Side-chain replacements in an antibody against an HRDC domain

The antibody Fv covered a largely hydrophobic patch where a loop ran into a helix, with leucine, proline, alanine, tyrosine and isoleucine in succession. Polar and positively charged side chains bordered it. This surface belonged to an HRDC domain-containing protein from Epilithonimas, and the sequence shown may be only one domain of that protein.

Target sequence: MNSESELSEEEKIIYNKLKDWRADEAREAQLPAYIIFHNSHLMSIARHKPCTLDDLGNVTGIGKRKIEKFGIEIIEVLENA

Starting antibody: VH: QVQLVQSGAEVKKPGESVKVSCKASGYTFTSYLTHWVRQAPGQGLEWMGWILLDEDEIQYNEKFKGRVTITADKSTSTAYMELSSLRSEDTAVYYCARDRGGLDYWGQGTTVTVSS VL: DIQMTQSPSSLSASVGDRVTITCKASQNIDDYLAWYQQKPGKAPKLLISSDNTLQSGVPSRFSGSGSGTDFTLTISSLQPEDFATYFCQQHYSPSATFGQGTKVEIK

A model of the two together, with the target as the first chain:
């Protein structure tokens, strides 16, 4: 179980930027934010800092459908963090 | 106009199962979460689970592990909740509700009474 | 699971009183908390959605505040129709848990 308290200060900054991105996607889709991505998945992304779509695909719990739909945007968020 | 209409009251014996229906109208049923929430007499609200058809996702409250099954029929815009191995403490009003940043529309409730 | 603890469990108040109800989460839920009103024999009614938006048709005397773990529902001037039970609910995780409720009664 991933917990926010286990994130470093740098990882928390990345995680918060990912949550902001997710909030925008959720608002556009009119869905709960956790439907876009689970909090635990965003924490894992913040910890692993994947640089490519293939790297993102290796993060625990991230399926192919979500990578196809959001992968480029997630990499962009990480690059601009 | 958004509307959720539930099936009628049920009287059951311990060990039986109950299946409650929830017919949605006035919105794109498959695009929103439908929650199931129950309320025992004089008690608070207890979340049971939800279903989202567009993403093929279902979530259950672990308290009911193995006893609750949530399904839906896209062609009739109807959600279902089945609770098995009924106990007297399962006596409650069962609600379905649409999620749009909160449970903004609720069914009228279905009373399920479990008595020996 | 995220536990939601409301306080008080009940309160008595007079028409015109300012009423506050608190809800505490067992962990950070950002601002993903919704508030509901329920009258006897009826389904709950959404008052404030998880983006802290007052729902259409809900009087402006209702407001929500807080973030993280501590949240407050305020009724600035209690009206006769506000005597009801109030629930909070977190929308942070897929397991959408409710607080145990707060009953507001006429004093």
């Amino acid at each position: 179980m991933n917990s926010e308290s286990e994130l470093s200060e740098e990882e928390k900054i990345i995680y918060n930027k990912l949550k902001d991105w997710r909030a925008d996607e959720a608002r556009e889709a009119q869905l709960p934010a956790y439907i876009i991505f689970h909090n635990s998945h965003l924490m894992s992304i913040a910890r692993h800092k994947p640089c490519t779509l293939d790297d993102l695909g290796n993060v625990t719990g991230i399926g192919k459908r979500k990578i196809e739909k959001f992968g480029i945007e997630i990499i962009e968020v990480l690059e601009n963090a | 106009q958004v509307q959720l209409v539930q099936s009628g009251a049920e009287v059951k014996k311990p060990g039986e199962s109950v299946k409650v229906s929830c017919k949605a109208s006035g919105y794109t049923f498959t695009s929103y979460l439908t929650h199931w929430v129950r309320q025992a007499p004089g008690q608070g609200l207890e979340w049971m689970g939800w279903i989202l058809l567009d993403e093929d996702e279902i979530q259950y409250n672990e308290k009911f592990k193995g006893r609750v099954t949530i399904t839906a029929d896209k062609s009739t815009s109807t959600a279902y909740m089945e609770l098995s191995s009924l106990r007297s403490e399962d006596t409650a009003v069962y609600y379905c509700a649409r999620d749009r940043g909160g449970l903004d529309y609720w069914g009228q409730g279905t009373t399920v009474t479990v008595s020996s | 699971d995220i536990q939601m603890t409301q306080s008080p469990s009940s309160l008595s108040a007079s028409v015109g009183d300012r009423v506050t109800i608190t809800c505490k989460a067992s962990q950070n839920i950002d601002d993903y908390l919704a508030w509901y009103q329920q009258k006897p024999g009826k389904a709950p009614k959404l008052l404030i959605s998880s983006d802290n938006t007052l729902q259409s048709g809900v009087p402006s005397r209702f407001s929500g505040s807080g973030s993280g773990t501590d949240f407050t529902l305020t009724i600035s001037s209690l009206q006769p129709e506000d005597f009801a039970t109030y629930f909070c609910q977190q929308h942070y995780s897929p397991s959408a848990t409710f607080g145990q409720g707060t009953k507001v009664e006429i004093k």

All structures and binding effects described here came from computation rather than experiment. Numbering runs sequentially along each chain and follows no antibody scheme. Antibody residues are labelled heavy or light.

In the starting model, heavy L33, W50 and L52 together covered target L31, P32, Y34 and I35, while heavy R100 lay against target Q30. Light Y32, Y92 and P94 met target A33, N39 and Y34, respectively. Salt bridges joined heavy E55 to target K69 and light D30 to target K19. Each variant was built from and compared with the current lead, initially this design.

1. The light chain received N to D at position 28 and Y to R at position 32. The asparagine had grazed target E4, and the tyrosine had rested on target A33. The variant ranked worse and was dropped. It could not be placed reliably on the target, so any explanation was an inference: aspartate may have repelled target E4, or arginine may have covered the alanine's methyl group less well than a ring.

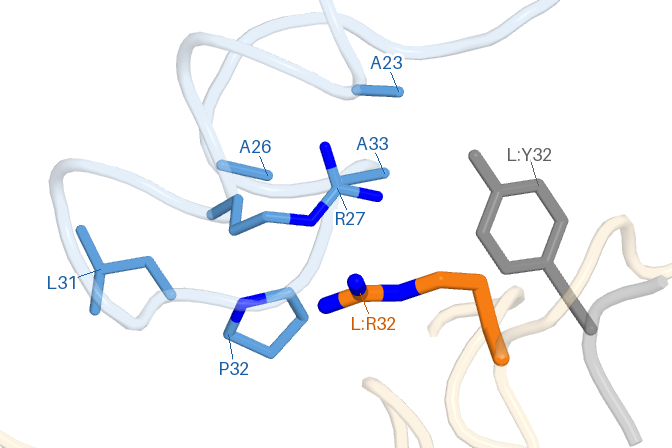
Light Y to R at position 32 is shown near target A23, P32 and A33, with the old side chain gray, the new one orange and target residues blue. Each close-up shows one of several predicted models, with close polar atoms joined by dashes; only those that persist from model to model count as bonds in the text.

2. Y to S at heavy position 32 was paired with P to A at light position 94. The tyrosine had brushed target Q30, and the proline had lain against target Y34. The pair was predicted to be harmless but offered no gain, and the current lead stayed. Heavy S32 made no lasting contact, light A94 still met target Y34, and heavy D99 gained contact with target P32. Neither original ring seemed essential in this combination.

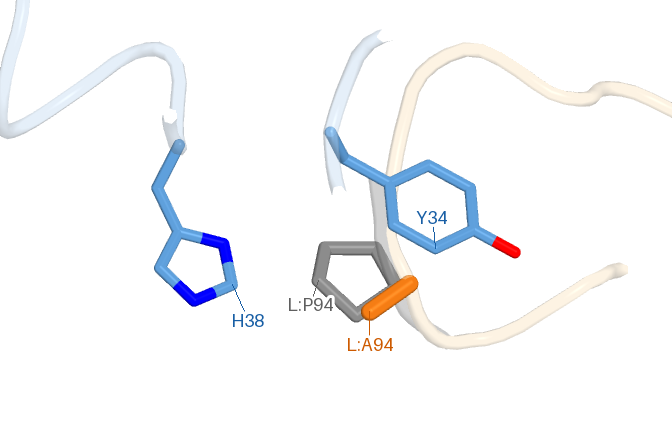
Light P to A at position 94 is shown beside target Y34 and H38.

3. The replacements were D to N at heavy position 56, which had skimmed target R65, and Y to K at light position 92, which had rested on target N39. Inferior by the score, the variant was discarded. Its binding geometry was uncertain. Both replacements made the antibody more positive, plausibly a poor match for the site's basic border.

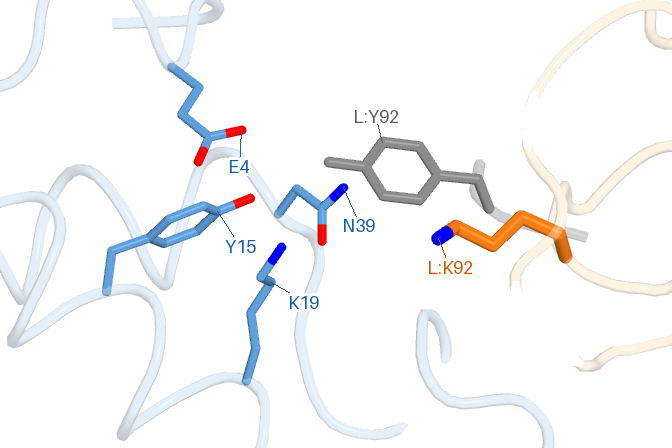
Light Y to K at position 92 appears with target E4, Y15, K19 and N39.

4. In the light chain, D to N at position 30 accompanied S to R at position 93. The aspartate had formed a salt bridge with target K19, while the serine had only just reached target Y34. The combination was predicted to be harmful and was not kept. No dependable arrangement emerged. Neutralizing the lysine's partner was one possible cause, and crowding by arginine another.

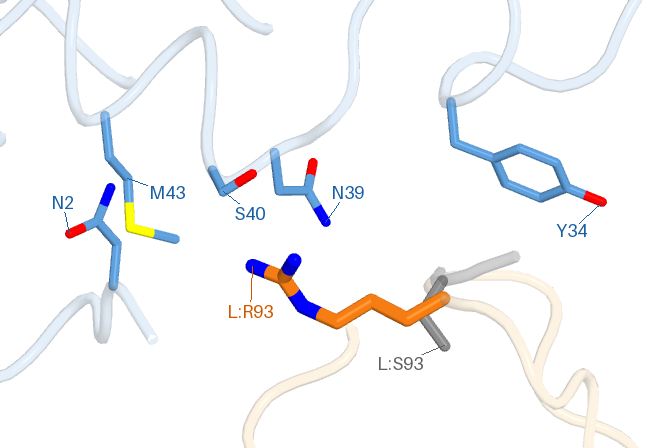
Light S to R at position 93 is overlaid on the current lead's pose near target Y34, N39 and S40.

5. The heavy chain took L to F at position 33 and L to R at position 52. The first leucine had contacted target P32 and I35, the second target L31 and I35. This variant ranked worse and was set aside. Its contacts could not be assigned, but phenylalanine may have been too bulky, or arginine may have brought charge onto a nonpolar surface.

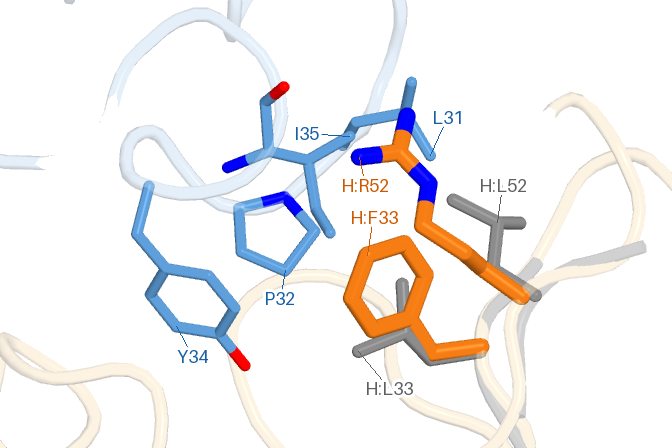
Heavy L to F at position 33 and L to R at position 52 are superimposed on the current lead's pose by target L31, P32, Y34 and I35.

6. L to A at heavy position 33 came with P to A at light position 94. The leucine had covered target P32 and I35, and the proline target Y34. The result was inferior by the score, leaving the current lead in place. The model gave no trustworthy orientation. Since light A94 had been tolerated in variant 2, suspicion fell on the loss of leucine's hydrophobic reach.

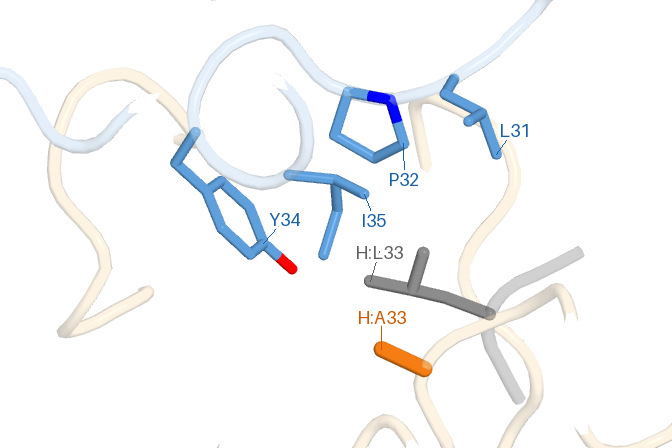
Heavy L to A at position 33 is drawn with target L31, P32, Y34 and I35.

7. Arginine entered both chains, through L to R at heavy position 52 and Y to R at light position 92. The leucine had met target L31 and I35, and the tyrosine target N39. Predicted to be harmful, the pair was dropped. No clear binding mode remained. Burying a charge without a partner is costly, and either arginine might have paid that price.

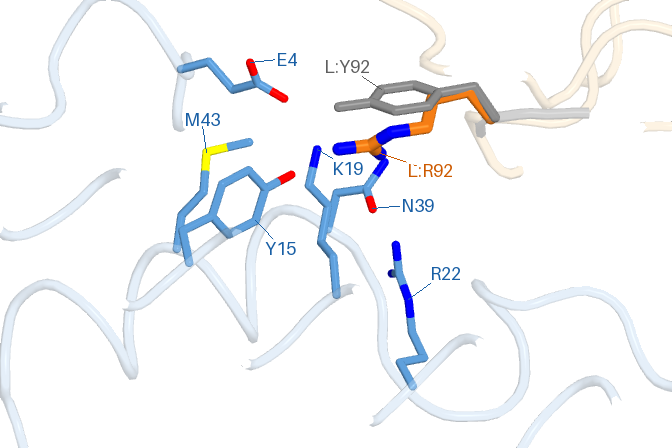
Light Y to R at position 92 is laid onto the current lead's pose near target K19, R22 and N39.

8. The light chain carried Y to R at position 32 and S to G at position 93. The tyrosine had covered target A33, and the serine had brushed target Y34. The variant ranked worse and was not retained. Its placement was unresolved. The replacement shared with variant 1 pointed toward the lost ring, although glycine could also have loosened its loop.

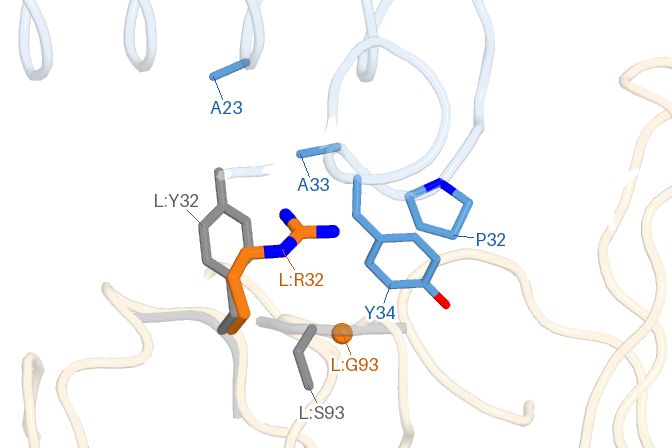
Light Y to R at position 32 and S to G at position 93 are overlaid on the current lead's pose with target A23, P32, A33 and Y34.

9. R to I at heavy position 100 was combined with Y to R at light position 32. The old residues had leaned on target Q30 and A33, respectively. By the score this variant was inferior, and it was discarded. No contacts could be read with confidence. Light R32 had now fared poorly with three different partners, making it the likelier cause.

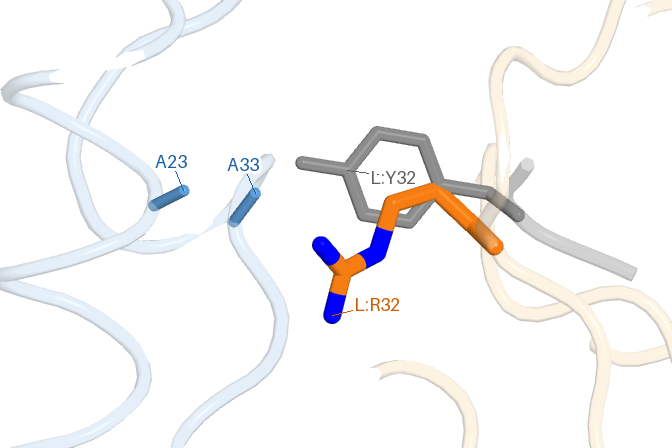
Light Y to R at position 32 is shown with target A23 and A33.

10. The heavy chain received S to Y at position 31 and L to Y at position 33. The serine had grazed target L31, and the leucine had sat against target P32 and I35. These replacements were predicted to be harmful and were left behind. The complex had no reliable geometry, perhaps because the large rings lacked room.

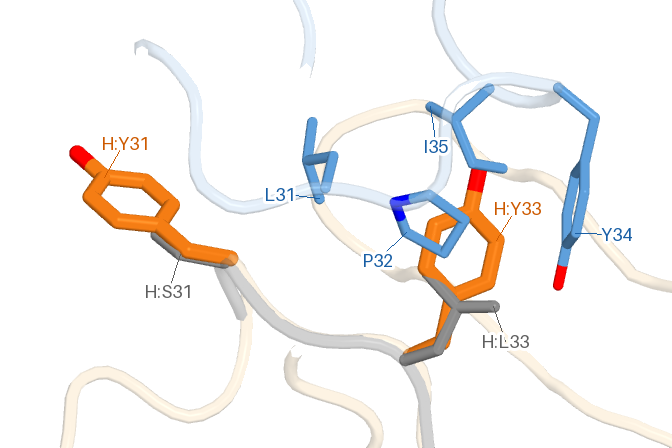
Heavy S to Y at position 31 and L to Y at position 33 are placed on the current lead's pose beside target L31, P32, Y34 and I35.

11. D to N at position 30 and P to G at position 94 altered the light residues that had met target K19 and Y34, respectively. The variant ranked worse, so the current lead stood. How it would sit was unclear. As in variant 4, a salt-bridging charge was gone, and glycine may also have sacrificed contact and loop stiffness.

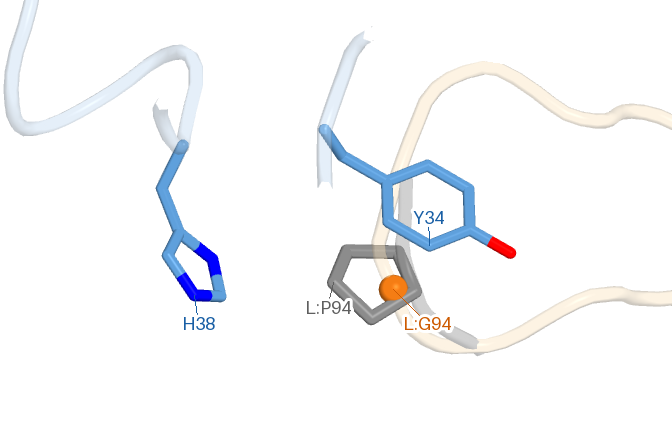
Light P to G at position 94 is superimposed on the current lead's pose near target Y34 and H38.

12. The heavy replacements were S to G at position 31, which had skimmed target L31, and L to Q at position 52, which had covered target L31 and I35. The pair was inferior by the score and was dropped. No convincing placement was found. Glutamine, like arginine earlier, may have been too polar here, though glycine's effect could not be separated.

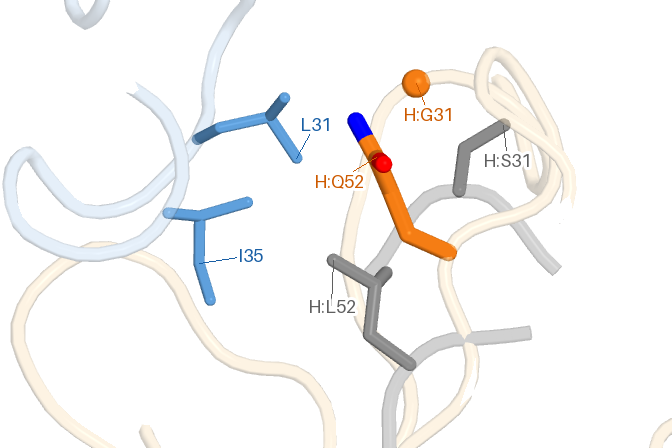
Heavy S to G at position 31 and L to Q at position 52 appear with target L31 and I35.

13. In the heavy chain, L to I at position 33 joined E to Q at position 57. The leucine had contacted target P32 and I35, while the glutamate had lightly touched target I35 and K66. This combination was predicted to be harmful and was not adopted. Its interface remained undefined. Isoleucine's branching near the backbone may have fitted poorly, or removing an acid near target K66 may have mattered.

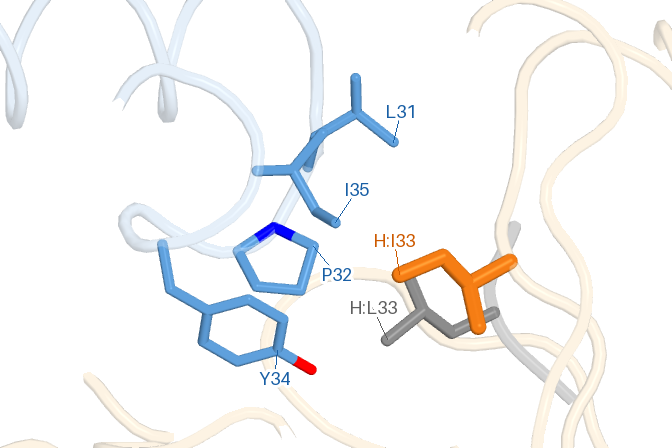
Heavy L to I at position 33 is shown against target L31, P32, Y34 and I35.

14. S to N at heavy position 31 was tried with P to A at light position 94. The serine had just reached target L31, and the proline had rested on target Y34. The variant ranked worse and was discarded. There were no reliable contacts to explain why. Every replacement of heavy S31 had accompanied a decline, but none had been made alone.

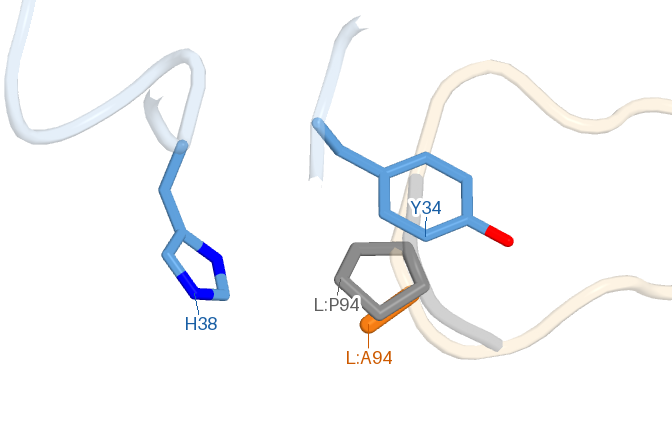
Light P to A at position 94 is overlaid on the current lead's pose beside target Y34 and H38.

15. The heavy chain took Y to T at position 32 and L to F at position 52. The tyrosine had brushed target Q30, and the leucine had covered target L31 and I35. This variant ranked far better and became the current lead. Heavy F52 kept the leucine's partners, while heavy T32 grazed target L31. Heavy E55 gained a salt bridge to target K66, and heavy D99 settled against target P32. A broader nonpolar side chain probably suited the patch, consistent with the poor showing of arginine and glutamine. Threonine may have contributed too, since the heavy D99 contact had also appeared when heavy Y32 was shortened in variant 2.

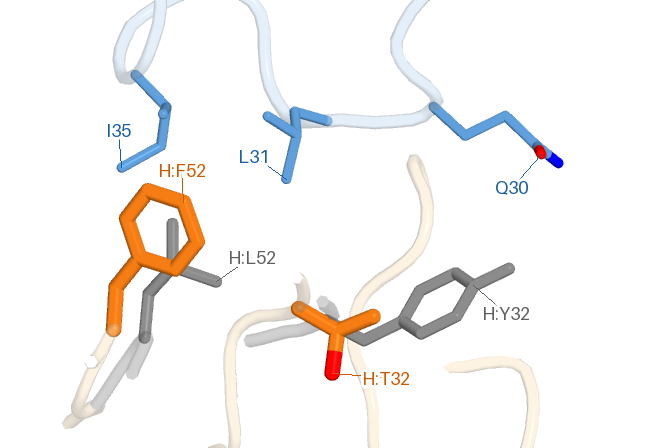
Heavy Y to T at position 32 and L to F at position 52 are drawn with target Q30, L31 and I35.

16. With heavy T32 and F52 in place, D to H at heavy position 99 was paired with S to V at light position 93. The aspartate had lain against target P32, and the serine had skimmed target Y34. The pair was predicted to be helpful, and both were carried forward. Heavy H99 contacted target L31 as well as P32, and light V93 brushed target Y34 and N39. Light Y92 switched its hydrogen bond from target N39 to K19. A histidine ring plausibly suited the nonpolar loop better than a carboxylate, though valine's share was unknown.

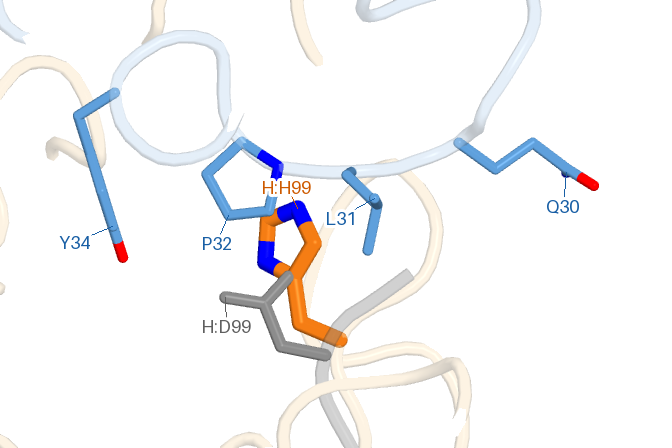
Heavy D to H at position 99 appears among target Q30, L31, P32 and Y34.

17. The light chain received Y to T at position 32 and H to L at position 91. The tyrosine had rested on target A33, and the histidine had grazed target P32 and Y34. Far inferior by the score, the variant was dropped. Light T32 held no steady contact, and light L91 only brushed target Y34. Heavy W50 lost its hydrogen bond to target Y34, and heavy H99 its contact with target L31. One or both light-chain rings apparently helped position the heavy chain as well.

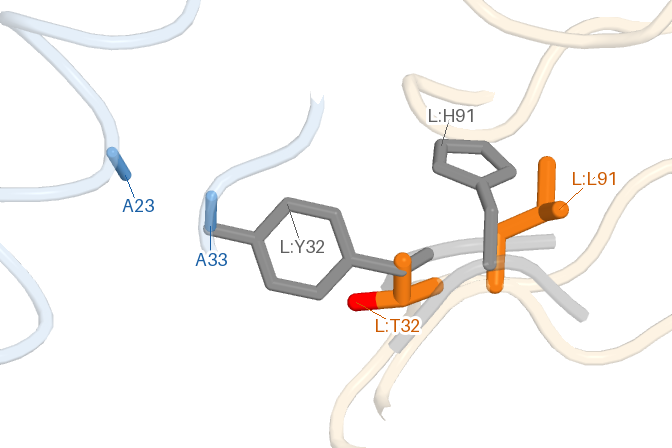
Light Y to T at position 32 and H to L at position 91 are shown near target A23 and A33.

18. The heavy replacements were T to N at position 28, which had made no persistent contact, and R to G at position 100, which had lain against target Q30 and hydrogen-bonded to it. The variant ranked about the same, and the current lead was retained. Heavy N28 found no steady partner, heavy G100 scarcely reached target Q30, and heavy E55 gained contact with target R65. Either the arginine had contributed little, or the new contact offset its loss.

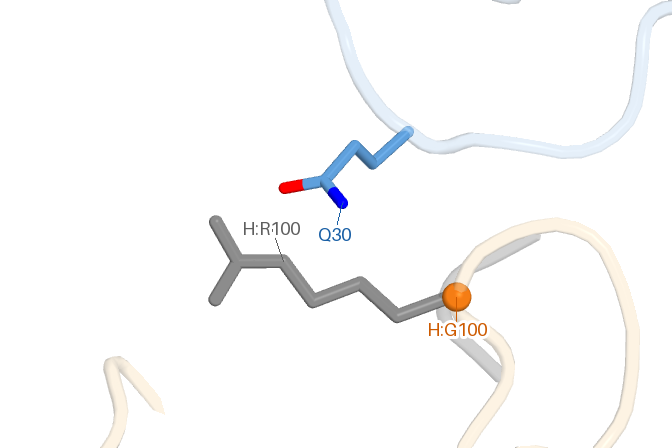
Heavy R to G at position 100 is shown beside target Q30.

The best design overall was variant 16, which carried heavy T32, F52 and H99 together with light V93. It ranked far better than the start, and its interface was predicted with moderate confidence.

Final antibody: VH: QVQLVQSGAEVKKPGESVKVSCKASGYTFTSTLTHWVRQAPGQGLEWMGWIFLDEDEIQYNEKFKGRVTITADKSTSTAYMELSSLRSEDTAVYYCARHRGGLDYWGQGTTVTVSS VL: DIQMTQSPSSLSASVGDRVTITCKASQNIDDYLAWYQQKPGKAPKLLISSDNTLQSGVPSRFSGSGSGTDFTLTISSLQPEDFATYFCQQHYVPSATFGQGTKVEIK

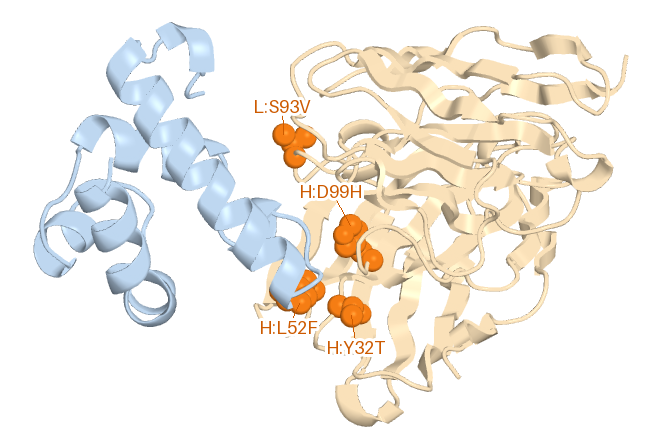
The whole final complex is shown with the target pale blue, the antibody pale orange and the side chains that differ from the start as orange spheres.

Because replacements came in pairs, the preferences of single positions remained inferences. The predictions favored closely fitted, largely nonpolar cover over target L31 through I35: leucine at heavy position 33, phenylalanine at heavy 52, histidine at heavy 99 and tyrosine at light 32. Heavy W50, never varied, added ring contact and a hydrogen bond to target Y34. At the border, the favored design offered acids to target lysines, light D30 to K19 and heavy E55 to K66, while light Y92 supplied a ring for target N39 and a hydrogen bond to target K19. Heavy positions 32 and 100 appeared more forgiving. The predictions argued against resizing or rebranching heavy L33, putting a polar side chain at heavy 52, neutralizing light D30, removing the ring at light 32, or placing lysine or arginine at light 92.